Designing an antibody Fv against a Kurthia barstar family protein

The target is a barstar family protein from Kurthia, or possibly one domain of it.

Target sequence: MIDEKYIKIITDNQKFDEVFRENCIESRKDAGNFTKFIDGEKCIKKRELFKQFSKEFNFPSYFSYNWSSFDECFNDLEWLGPKKKITLFIKNFDQLLITDQKSYEIFIDLLLSGVKEWRTHRDENQFLVEPKIIFTVIIQSNRAQLWTKDFVELI

Starting Fv: VH: QVQLVESGGGVVQPGRSLRLSCAASGFTFTYSIMHWVRQAPGKGLEWVALITFDEKNKYYADSVKGRFTISRDNSKNTVYLQVNTLRAEDTALYYCARELPYLLFFPGLALNYWGQGTLVTVSS VL: QSVLTQPPSVSAAPGQMVTISCSGSSSNIGKGYVSWYQHLPGTAPKLLIYDNSRRLSGIPDRFSGSKSGTSVTLGITGLQTGDEADYYCGTLDQSLKQAVFGGGTKLTVL

Here is the predicted structure of the unmutated complex.
């Protein structure tokens, strides 16, 4: 099947850490492959989420720690250089923004739209065709061991 | 502000078909799981169907399997319910509802926005 | 016959407290995350509680939810006449791969 889902879930912490470590090793061997990590236990609130993303994706100094600036930076990433593949690991997803439901909804919307944009052709530069980026999100969640409406791939 | 507006209900004879529509606004429709829920006269709420935002996964109540089809057009911010081979027991107020985005990746049911419903009456 | 069982009615005076139970099985409430809905006549249903015990933003703290085994309970304190409504529990059933609702409980504030 060609419709491999770009959001995957691992329920077991030990397996998540193993897959993360293996992905880090593979990224060091292949220029343009990036492995990124967010810990949901350290992102209970919006500002902590912004701090982790800024550090992990090297957001520039003009990042203003608001959703508009987050969306701009997450969809730019030019400062990372040439990109072929990005794998974003989010551990302890059950805890991510758990005290801020409104921010959670905004984050999910921006995450999904950003990942989709990265995986499709970018039409903004008519003189340069940007290649597709394989952007995968791997989430660790204990809660996802149940039926999740089969939207995401459980691994 | 979130709005869900159902339409397409009416009075029809048994064995006929209708297409219900639910127009959505005020949220990012393309990242929502959408549901149909109905309430027959004098009865409680009955879940009917859901569709994931990528249109690939659809689930139905046993009472409607094989007769109803849920679909969506993300370019028009609209979810549909094709209701075929209607029976008297399908008479109900049909609600469109949006699932809370918190549950997008989690097992659970939480419908945080509802339309006002469209009435389907199946009568000989 | 609803998959989830609720009492048909409950009643109490203004200012008092009620609880509304919802019983299911290991395939739904036992494994699931339950939500509670208020349905006022002539309006659409309104989500009160999700994830067993979490209030939706804007819902007063006099509404509470809890889960024990295959049962959940909605608690309403400081009853007001505006609380008079039908109340439903809802969850996923893991065996059916369907959503299910309780039969509803009519709350009368006397």
């Amino acid at each position: 099947m060609i419709d491999e889902k770009y959001i995957k879930i691992i329920t077991d912490n030990q397996k998540f850490d193993e897959v993360f470590r293996e992905n880090c090793i593979e990224s060091r061997k292949d220029a343009g492959n990036f492995t990124k990590f967010i810990d949901g236990e350290k992102c209970i609130k919006k500002r902590e989420l912004f701090k982790q993303f800024s550090k992990e994706f090297n957001f520039p100094s003009y990042f203003s720690y608001n959703w508009s600036s987050f969306d701009e930076c997450f969809n730019d990433l030019e400062w990372l250089g040439p990109k072929k593949k990005i794998t974003l690991f989010i551990k302890n997803f059950d805890q991510l923004l758990i005290t801020d439901q409104k921010s959670y909804e905004i984050f999910i919307d921006l995450l999904l739209s950003g990942v989709k944009e990265w995986r499709t052709h970018r039409d903004e530069n008519q003189f340069l065709v940007e290649p597709k980026i394989i952007f995968t999100v791997i989430i660790q969640s204990n809660r996802a061991q149940l039926w999740t409406k089969d939207f995401v791939e459980l691994i | 502000q979130v709005q869900l507006v159902e339409s397409g209900g009416g009075v029809v004879q048994p064995g006929r078909s209708l297409r219900l529509s639910c127009a959505a606004s005020g949220f990012t429709f393309t990242y929502s799981i959408m549901h149909w829920v109905r309430q027959a006269p004098g009865k409680g709420l009955e879940w009917v169907a859901l569709i994931t935002f990528d249109e690939k996964n659809k689930y139905y109540a046993d009472s409607v399997k094989g007769r109803f089809t849920i679909s969506r057009d993300n370019s028009k911010n609209t979810v549909y319910l094709q209701v075929n081979t209607l029976r008297a027991e399908d008479t109900a107020l049909y609600y469109c509802a949006r699932e809370l985005p918190y549950l997008l990746f989690f097992p659970g049911l939480a419908l945080n926005y509802w339309g006002q419903g469209t009435l389907v009456t199946v009568s000989s | 016959q609803s998959v989830l069982t609720q009492p048909p009615s409950v009643s109490a005076a203004p200012g008092q407290m009620v609880t509304i139970s919802c019983s299911g099985s290991s395939s739904n409430i036992g494994k699931g995350y339950v939500s509670w809905y208020q349905h006022l006549p002539g309006t659409a249903p309104k989500l009160l509680i999700y994830d067993n015990s979490r209030r939706l933003s804007g819902i007063p703290d006099r509404f509470s939810g809890s889960k024990s085994g295959t049962s959940v309970t909605l608690g309403i304190t400081g009853l007001q006449t505006g609380d008079e409504a039908d109340y439903y529990c809802g969850t996923l059933d893991q065996s059916l791969k369907q959503a299910v609702f309780g039969g509803g409980t009519k709350l009368t504030v006397l």

The site combines a helical face bearing Glu105 and Asp109, a hydrophobic patch around Phe93, and a loop running from Arg143 to Val152. Binder residues are marked HC (heavy chain) or LC (light chain), and unmarked residues belong to the target. Numbering is sequential along each chain. All structures and outcomes here are computed predictions, and no binding has been measured. The starting Fv is the first lead.

Trial 1. With HC Leu104Ser + LC Arg54Thr, predicted binding gets much worse. In the current lead, HC Leu104 in CDR-H3 rests against Phe151, while LC Arg54 touches Ile98 and hydrogen-bonds to its backbone. The variant has no reliable placement on the target. Both new side chains are shorter and may fall short of these partners, but their effects cannot be separated.

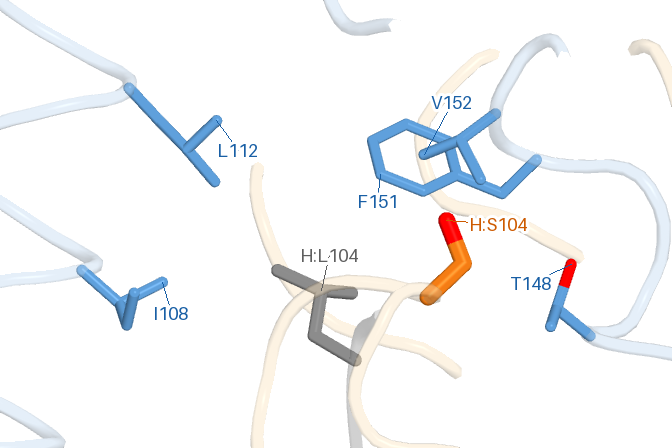
HC Leu104Ser, laid onto the earlier pose near Leu112 and Phe151, with the old side chain gray, the new one orange and target residues blue. Each close-up shows one of several predicted models, with close polar atoms joined by dashes; a bond that most other predictions lack is treated as absent in the text.

Trial 2. HC Leu104Gln + HC Pro107Ile + LC Tyr33Ser is a large predicted loss for binding. The original residues lie against Phe151, the Arg143 to Thr148 stretch, and Arg143, respectively. No dependable complex emerges. Plausibly, the changes give up nonpolar contact while loosening a CDR-H3 shape that proline helps to hold.

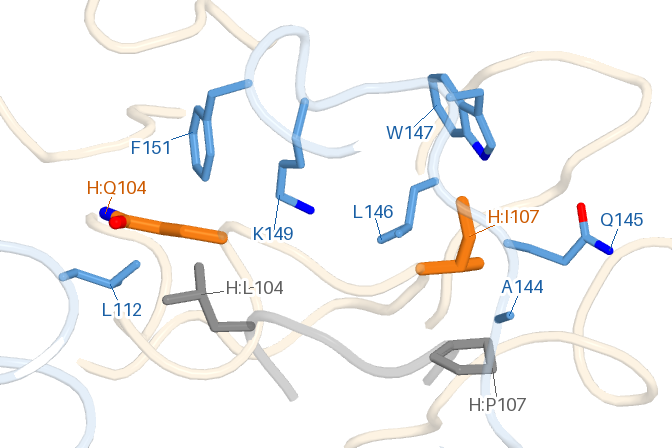
HC Pro107Ile and HC Leu104Gln near Leu146, Trp147 and Phe151.

Trial 3. Relative to the current lead, HC Thr30Arg + HC Tyr102Arg is predicted to bind better. HC Thr30 in CDR-H1 has no lasting contact, whereas arginine forms a salt bridge with Asp109. HC Arg102 gives up the tyrosine's hydrogen bonds to Tyr104 and Arg143 for bonds to Gln101 and the backbone of Leu96 and Leu97, and lies along Ile98 and Tyr104. Long hydrogen-bond donors seem to suit both spots, though either could supply the gain. This variant becomes the current lead.

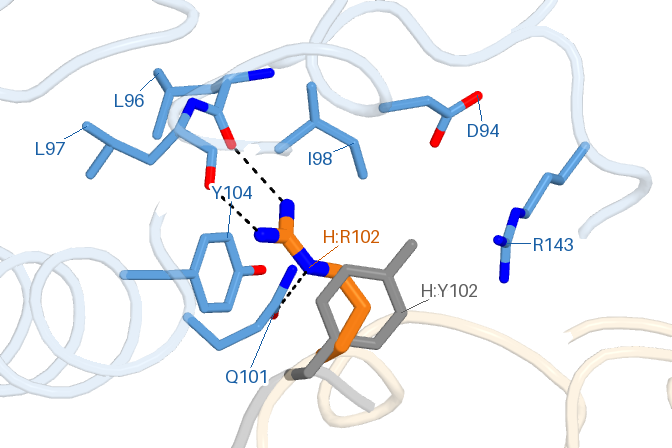
HC Tyr102Arg among Leu96, Leu97, Ile98, Gln101 and Tyr104.

Trial 4. With HC Tyr31Glu + HC Pro107Glu, modelled binding falls sharply. HC Tyr31 covers Asp109, Leu112 and Ser113, and HC Pro107 sits against Gln145 and Thr148. The variant finds no convincing position. Repulsion between HC Glu31 and Asp109 is one possible cause, and losing the rigid proline is another.

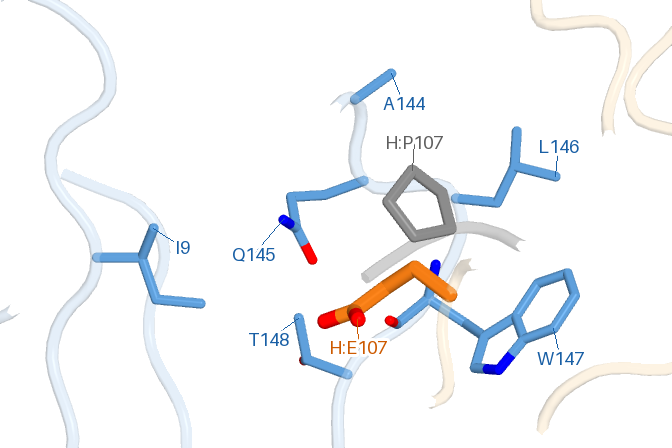
HC Pro107Glu beside Gln145, Trp147 and Thr148.

Trial 5. HC Arg102Gly + LC Gln94Ala + LC Gln98Ala is a major setback for predicted binding. Glycine loses the arginine's hydrogen bonds and only grazes the target. LC Ala94 in CDR-L3 loses the glutamine's contact and backbone hydrogen bond with Trp147, while LC position 98 stays marginal. The Fv shifts, and HC Ile33 and HC Phe53 leave Phe151. The missing arginine is a likely contributor, but it is not tested alone.

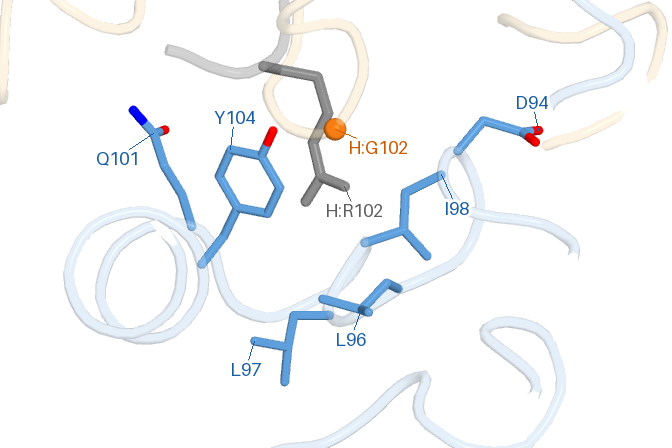
HC Arg102Gly near Leu96, Leu97, Gln101 and Tyr104.

Trial 6. Compared with the current lead, HC Tyr31Ile is expected to bind about the same. Isoleucine keeps contact with Asp109 and exchanges Leu112 and Ser113 for Glu105 and Ile108. One patch of helix apparently substitutes for another, so the aromatic ring seems dispensable. The change is not retained.

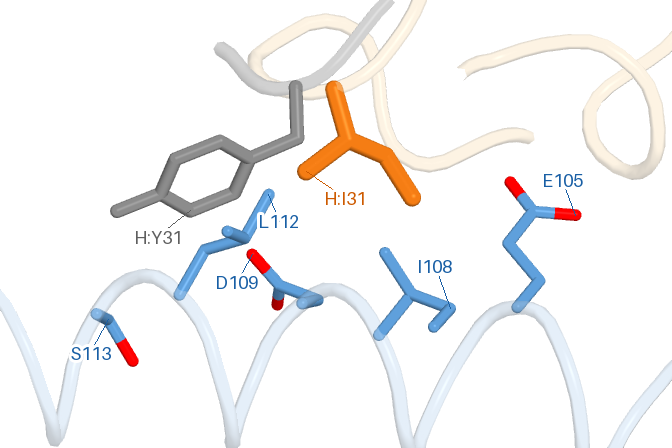
HC Tyr31Ile beside Glu105, Ile108, Asp109, Leu112 and Ser113.

Trial 7. With HC Phe105Tyr, predicted binding becomes far weaker. This CDR-H3 phenylalanine sits among Ile7, Phe93, Ile108, Leu112, Phe151 and Val152. Tyrosine adds only a hydroxyl, yet the complex no longer settles into a credible arrangement. The pocket probably has neither room nor a hydrogen-bond partner for a polar group.

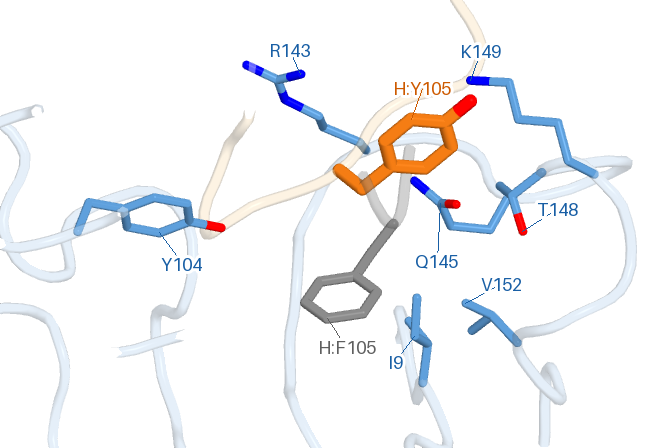
HC Phe105Tyr, laid onto the earlier pose, with Ile9, Tyr104, Thr148 and Val152.

Trial 8. HC Phe27Trp + HC Arg98Lys + LC Gln94Ala is a heavy loss for computed binding. In the current lead, HC Phe27 brushes Glu105, HC Arg98 forms a salt bridge with it, and LC Gln94 contacts Leu146 and Trp147. The variant cannot be placed reliably. Lysine keeps the charge but may miss arginine's geometry, and tryptophan may crowd CDR-H1; no single cause is established.

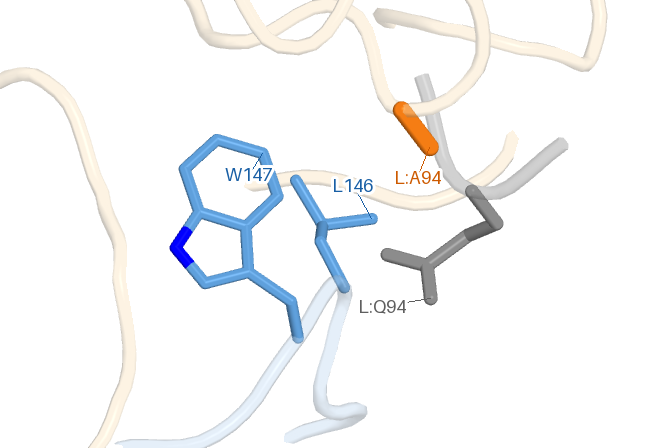
LC Gln94Ala next to Leu146 and Trp147.

Trial 9. Relative to the current lead, HC Phe106Asn + LC Asp51Gly is predicted to bind far worse. HC Phe106 lies against Phe93, Ser141 and Arg143, and LC Asp51 in CDR-L2 pairs with the charge of Arg143. No trustworthy binding mode remains. Removing both a ring and a counter-charge around Arg143 could account for this.

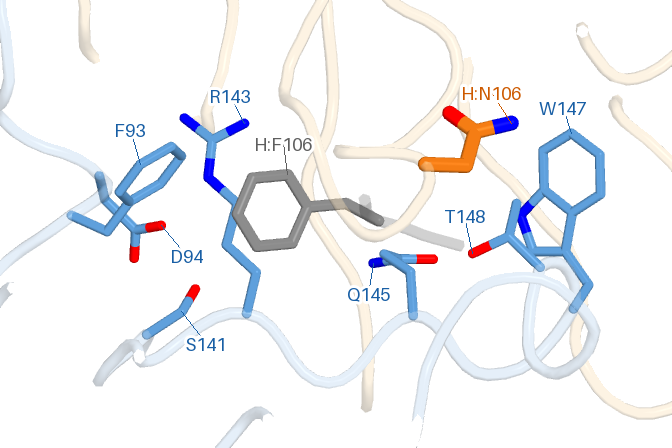
HC Phe106Asn near Phe93, Ser141 and Arg143.

Trial 10. With HC Glu99Gln + HC Arg102Trp + LC Lys97Gln, modelled binding gets worse. The glutamines remove the salt bridges from HC Glu99 to Lys149 and from LC Lys97 to Asp150. Tryptophan still covers Ile98, Gln101 and Tyr104, but without the arginine's hydrogen bonds. Surface contact apparently fails to make up for the combined polar losses.

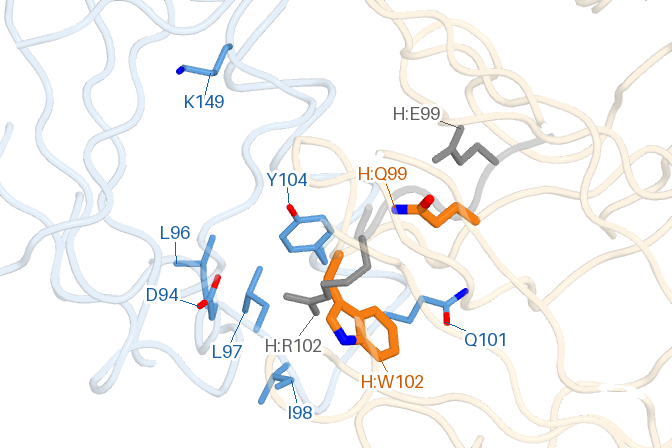
HC Arg102Trp and HC Glu99Gln with Ile98, Gln101, Tyr104 and Lys149.

Trial 11. HC Phe105Arg is a severe predicted loss for binding. It replaces the ring in the hydrophobic pocket with a charged side chain, and the Fv is left without a well-defined position. Burying charge is costly, and together with trial 7 this suggests that the pocket rejects polar groups.

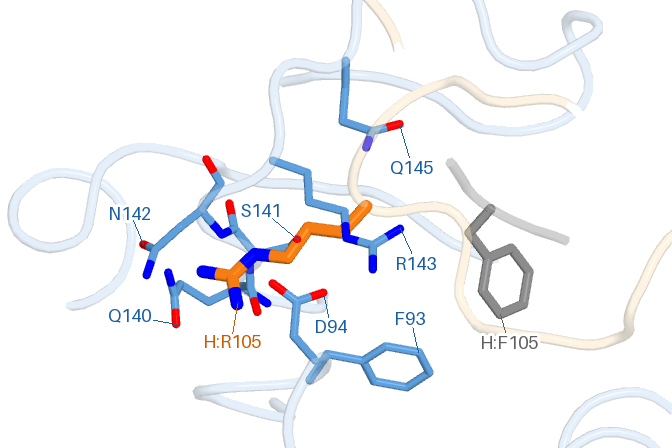
HC Phe105Arg, laid onto the earlier pose, with Phe93, Asp94, Ser141 and Arg143.

Trial 12. Against the current lead, HC Lys56Ser is expected to bind better. This CDR-H2 lysine only skims Glu4, and serine only skims Asp150 and Phe151. Some contacts elsewhere disappear, including the hydrogen bond from the HC Gly108 backbone to Lys149. The contacts do not explain the gain. The variant becomes the current lead.

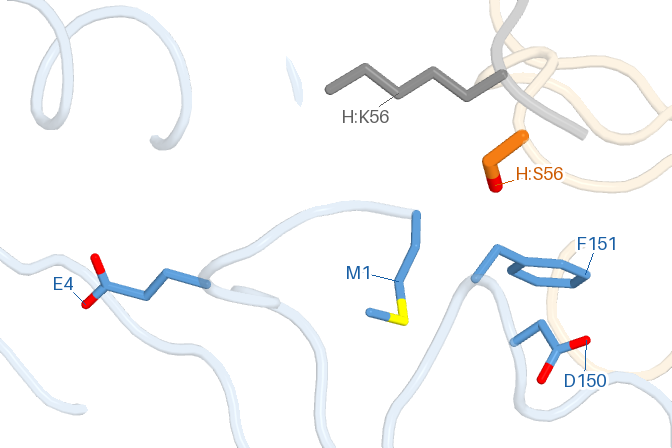
HC Lys56Ser with Glu4, Asp150 and Phe151.

Trial 13. With HC Asn57Glu + HC Arg102Leu + HC Phe106His, predicted binding drops steeply. HC Asn57 adjoins Asp150, HC Arg102 makes its hydrogen bonds, and HC Phe106 nestles among residues including Ile9, Phe93 and Ile139. The variant has no reliable placement. Glutamate may repel Asp150, leucine's side chain cannot hydrogen-bond, and histidine may be too polar for its surroundings.

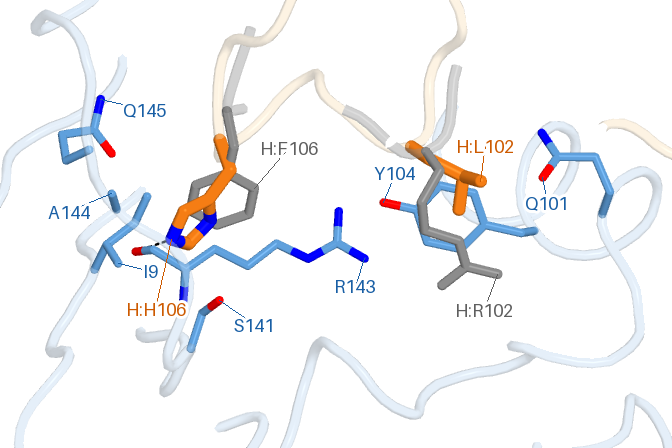
HC Phe106His and HC Arg102Leu near Ile9, Gln101, Tyr104 and Arg143.

Trial 14. HC Ile33Arg + HC Ser56Lys + LC Tyr33Arg is a large loss for modelled binding. The HC residues being replaced lightly touch the target around Phe151, and LC Tyr33 rests on Arg143. No convincing complex forms. Besides undoing trial 12, the changes bring positive charge toward a loop containing Arg143 and Lys149, which may repel it.

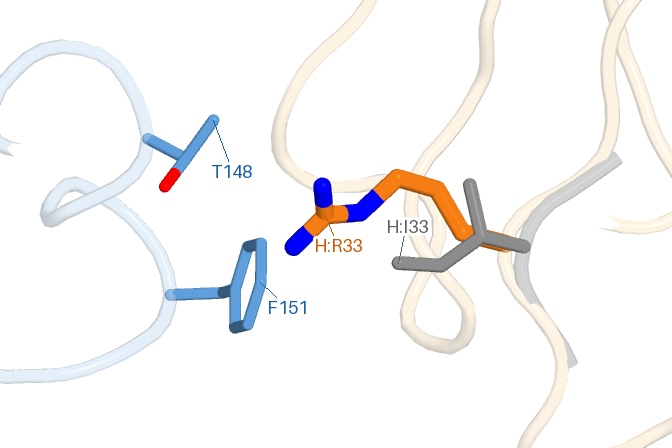
HC Ile33Arg, laid onto the earlier pose, beside Thr148 and Phe151.

Trial 15. Relative to the current lead, HC Asn57Phe + HC Arg102Ser is predicted to bind much worse. Phenylalanine extends the contact at Asp150 to Phe151 and Leu154, but serine retains only Tyr104 from the arginine's partners. The Fv moves, and HC Phe106 leaves Phe93. As in trial 5, shortening HC residue 102 accompanies a shift, suggesting that arginine helps anchor the loop.

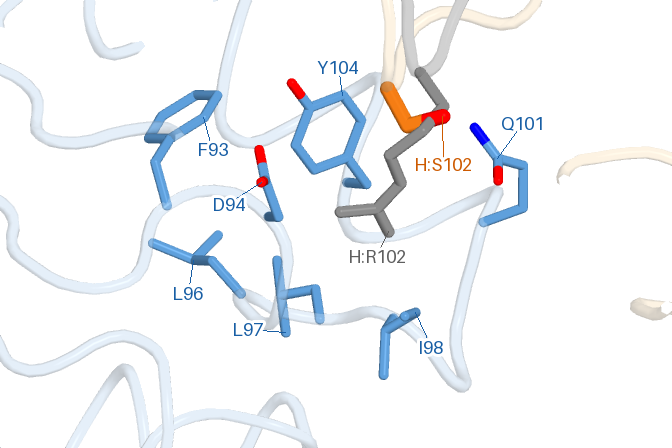
HC Arg102Ser near Leu96, Leu97, Gln101 and Tyr104.

Trial 16. With HC Phe53His, computed binding gets worse. Either ring at this CDR-H2 position lies against Phe151, so the contacts offer no clear explanation. The smaller, more polar histidine may fit slightly differently in this setting. The current lead stands.

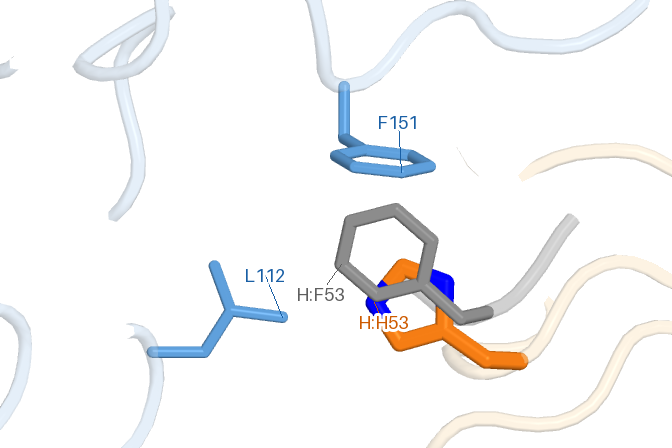
HC Phe53His beside Leu112 and Phe151.

Trial 17. HC Tyr31Ile + HC Phe53His + LC Gln94Ala is a predicted gain for binding. HC Ile31 meets Glu105, Ile108 and Asp109, giving up the tyrosine's hydrogen bond to Ser113, and HC His53 stays on Phe151. LC Ala94 trades a hydrogen bond to Gln145 for contact with Trp147. Elsewhere, the backbones of HC Thr28 and HC Phe105 bond to Glu105 and Thr148, and LC Lys97 pairs with Asp150. Individually, the two HC changes are predicted to be neutral and unfavorable, respectively, and the LC change is never tested alone, so the credit belongs to the combination. All three are kept.

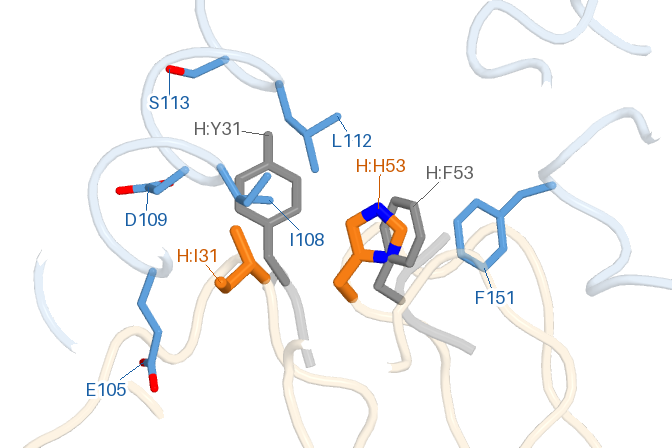
HC Tyr31Ile and HC Phe53His with Glu105, Ile108, Asp109 and Phe151.

This variant is the best overall, with a confidently modelled interface and much better predicted binding than the start. It carries HC Thr30Arg + HC Tyr31Ile + HC Phe53His + HC Lys56Ser + HC Tyr102Arg + LC Gln94Ala.

Final Fv: VH: QVQLVESGGGVVQPGRSLRLSCAASGFTFRISIMHWVRQAPGKGLEWVALITHDESNKYYADSVKGRFTISRDNSKNTVYLQVNTLRAEDTALYYCARELPRLLFFPGLALNYWGQGTLVTVSS VL: QSVLTQPPSVSAAPGQMVTISCSGSSSNIGKGYVSWYQHLPGTAPKLLIYDNSRRLSGIPDRFSGSKSGTSVTLGITGLQTGDEADYYCGTLDASLKQAVFGGGTKLTVL

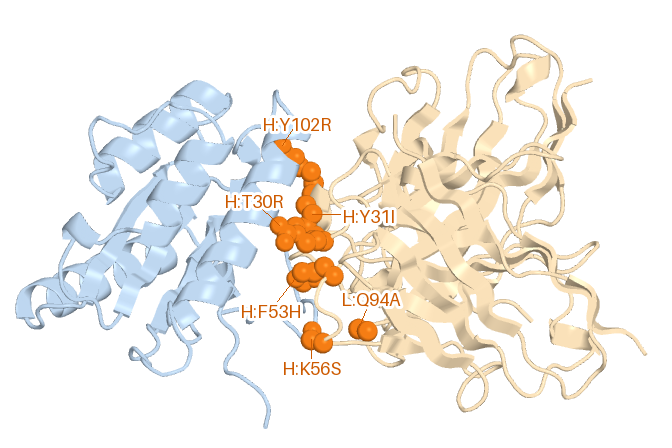
The final complex, with the target pale blue, the binder pale orange and side chains that differ from the start as orange spheres.

The predictions favor a nonpolar CDR-H3 core surrounded by matched charges. The clearest preference is for phenylalanine at HC 105, in the pocket around Phe93, Ile108 and Phe151. HC Leu104, HC Phe106 and HC Pro107 appear to support it, although they are only changed alongside other residues. At HC 102, the favored side chain is arginine, which reaches Gln101 and the backbone of Leu96 and Leu97.

Around this core, the best design pairs HC Arg30 with Asp109, HC Arg98 with Glu105, HC Glu99 with Lys149, LC Asp51 with Arg143, and LC Lys97 with Asp150. Serine is preferred to lysine at HC 56, while HC Ile31, HC His53 and LC Ala94 are favored as a set. The predictions argue against a hydroxyl or charge at HC 105 and, less directly, against shortening HC Arg102, removing salt bridges or placing like charges face to face.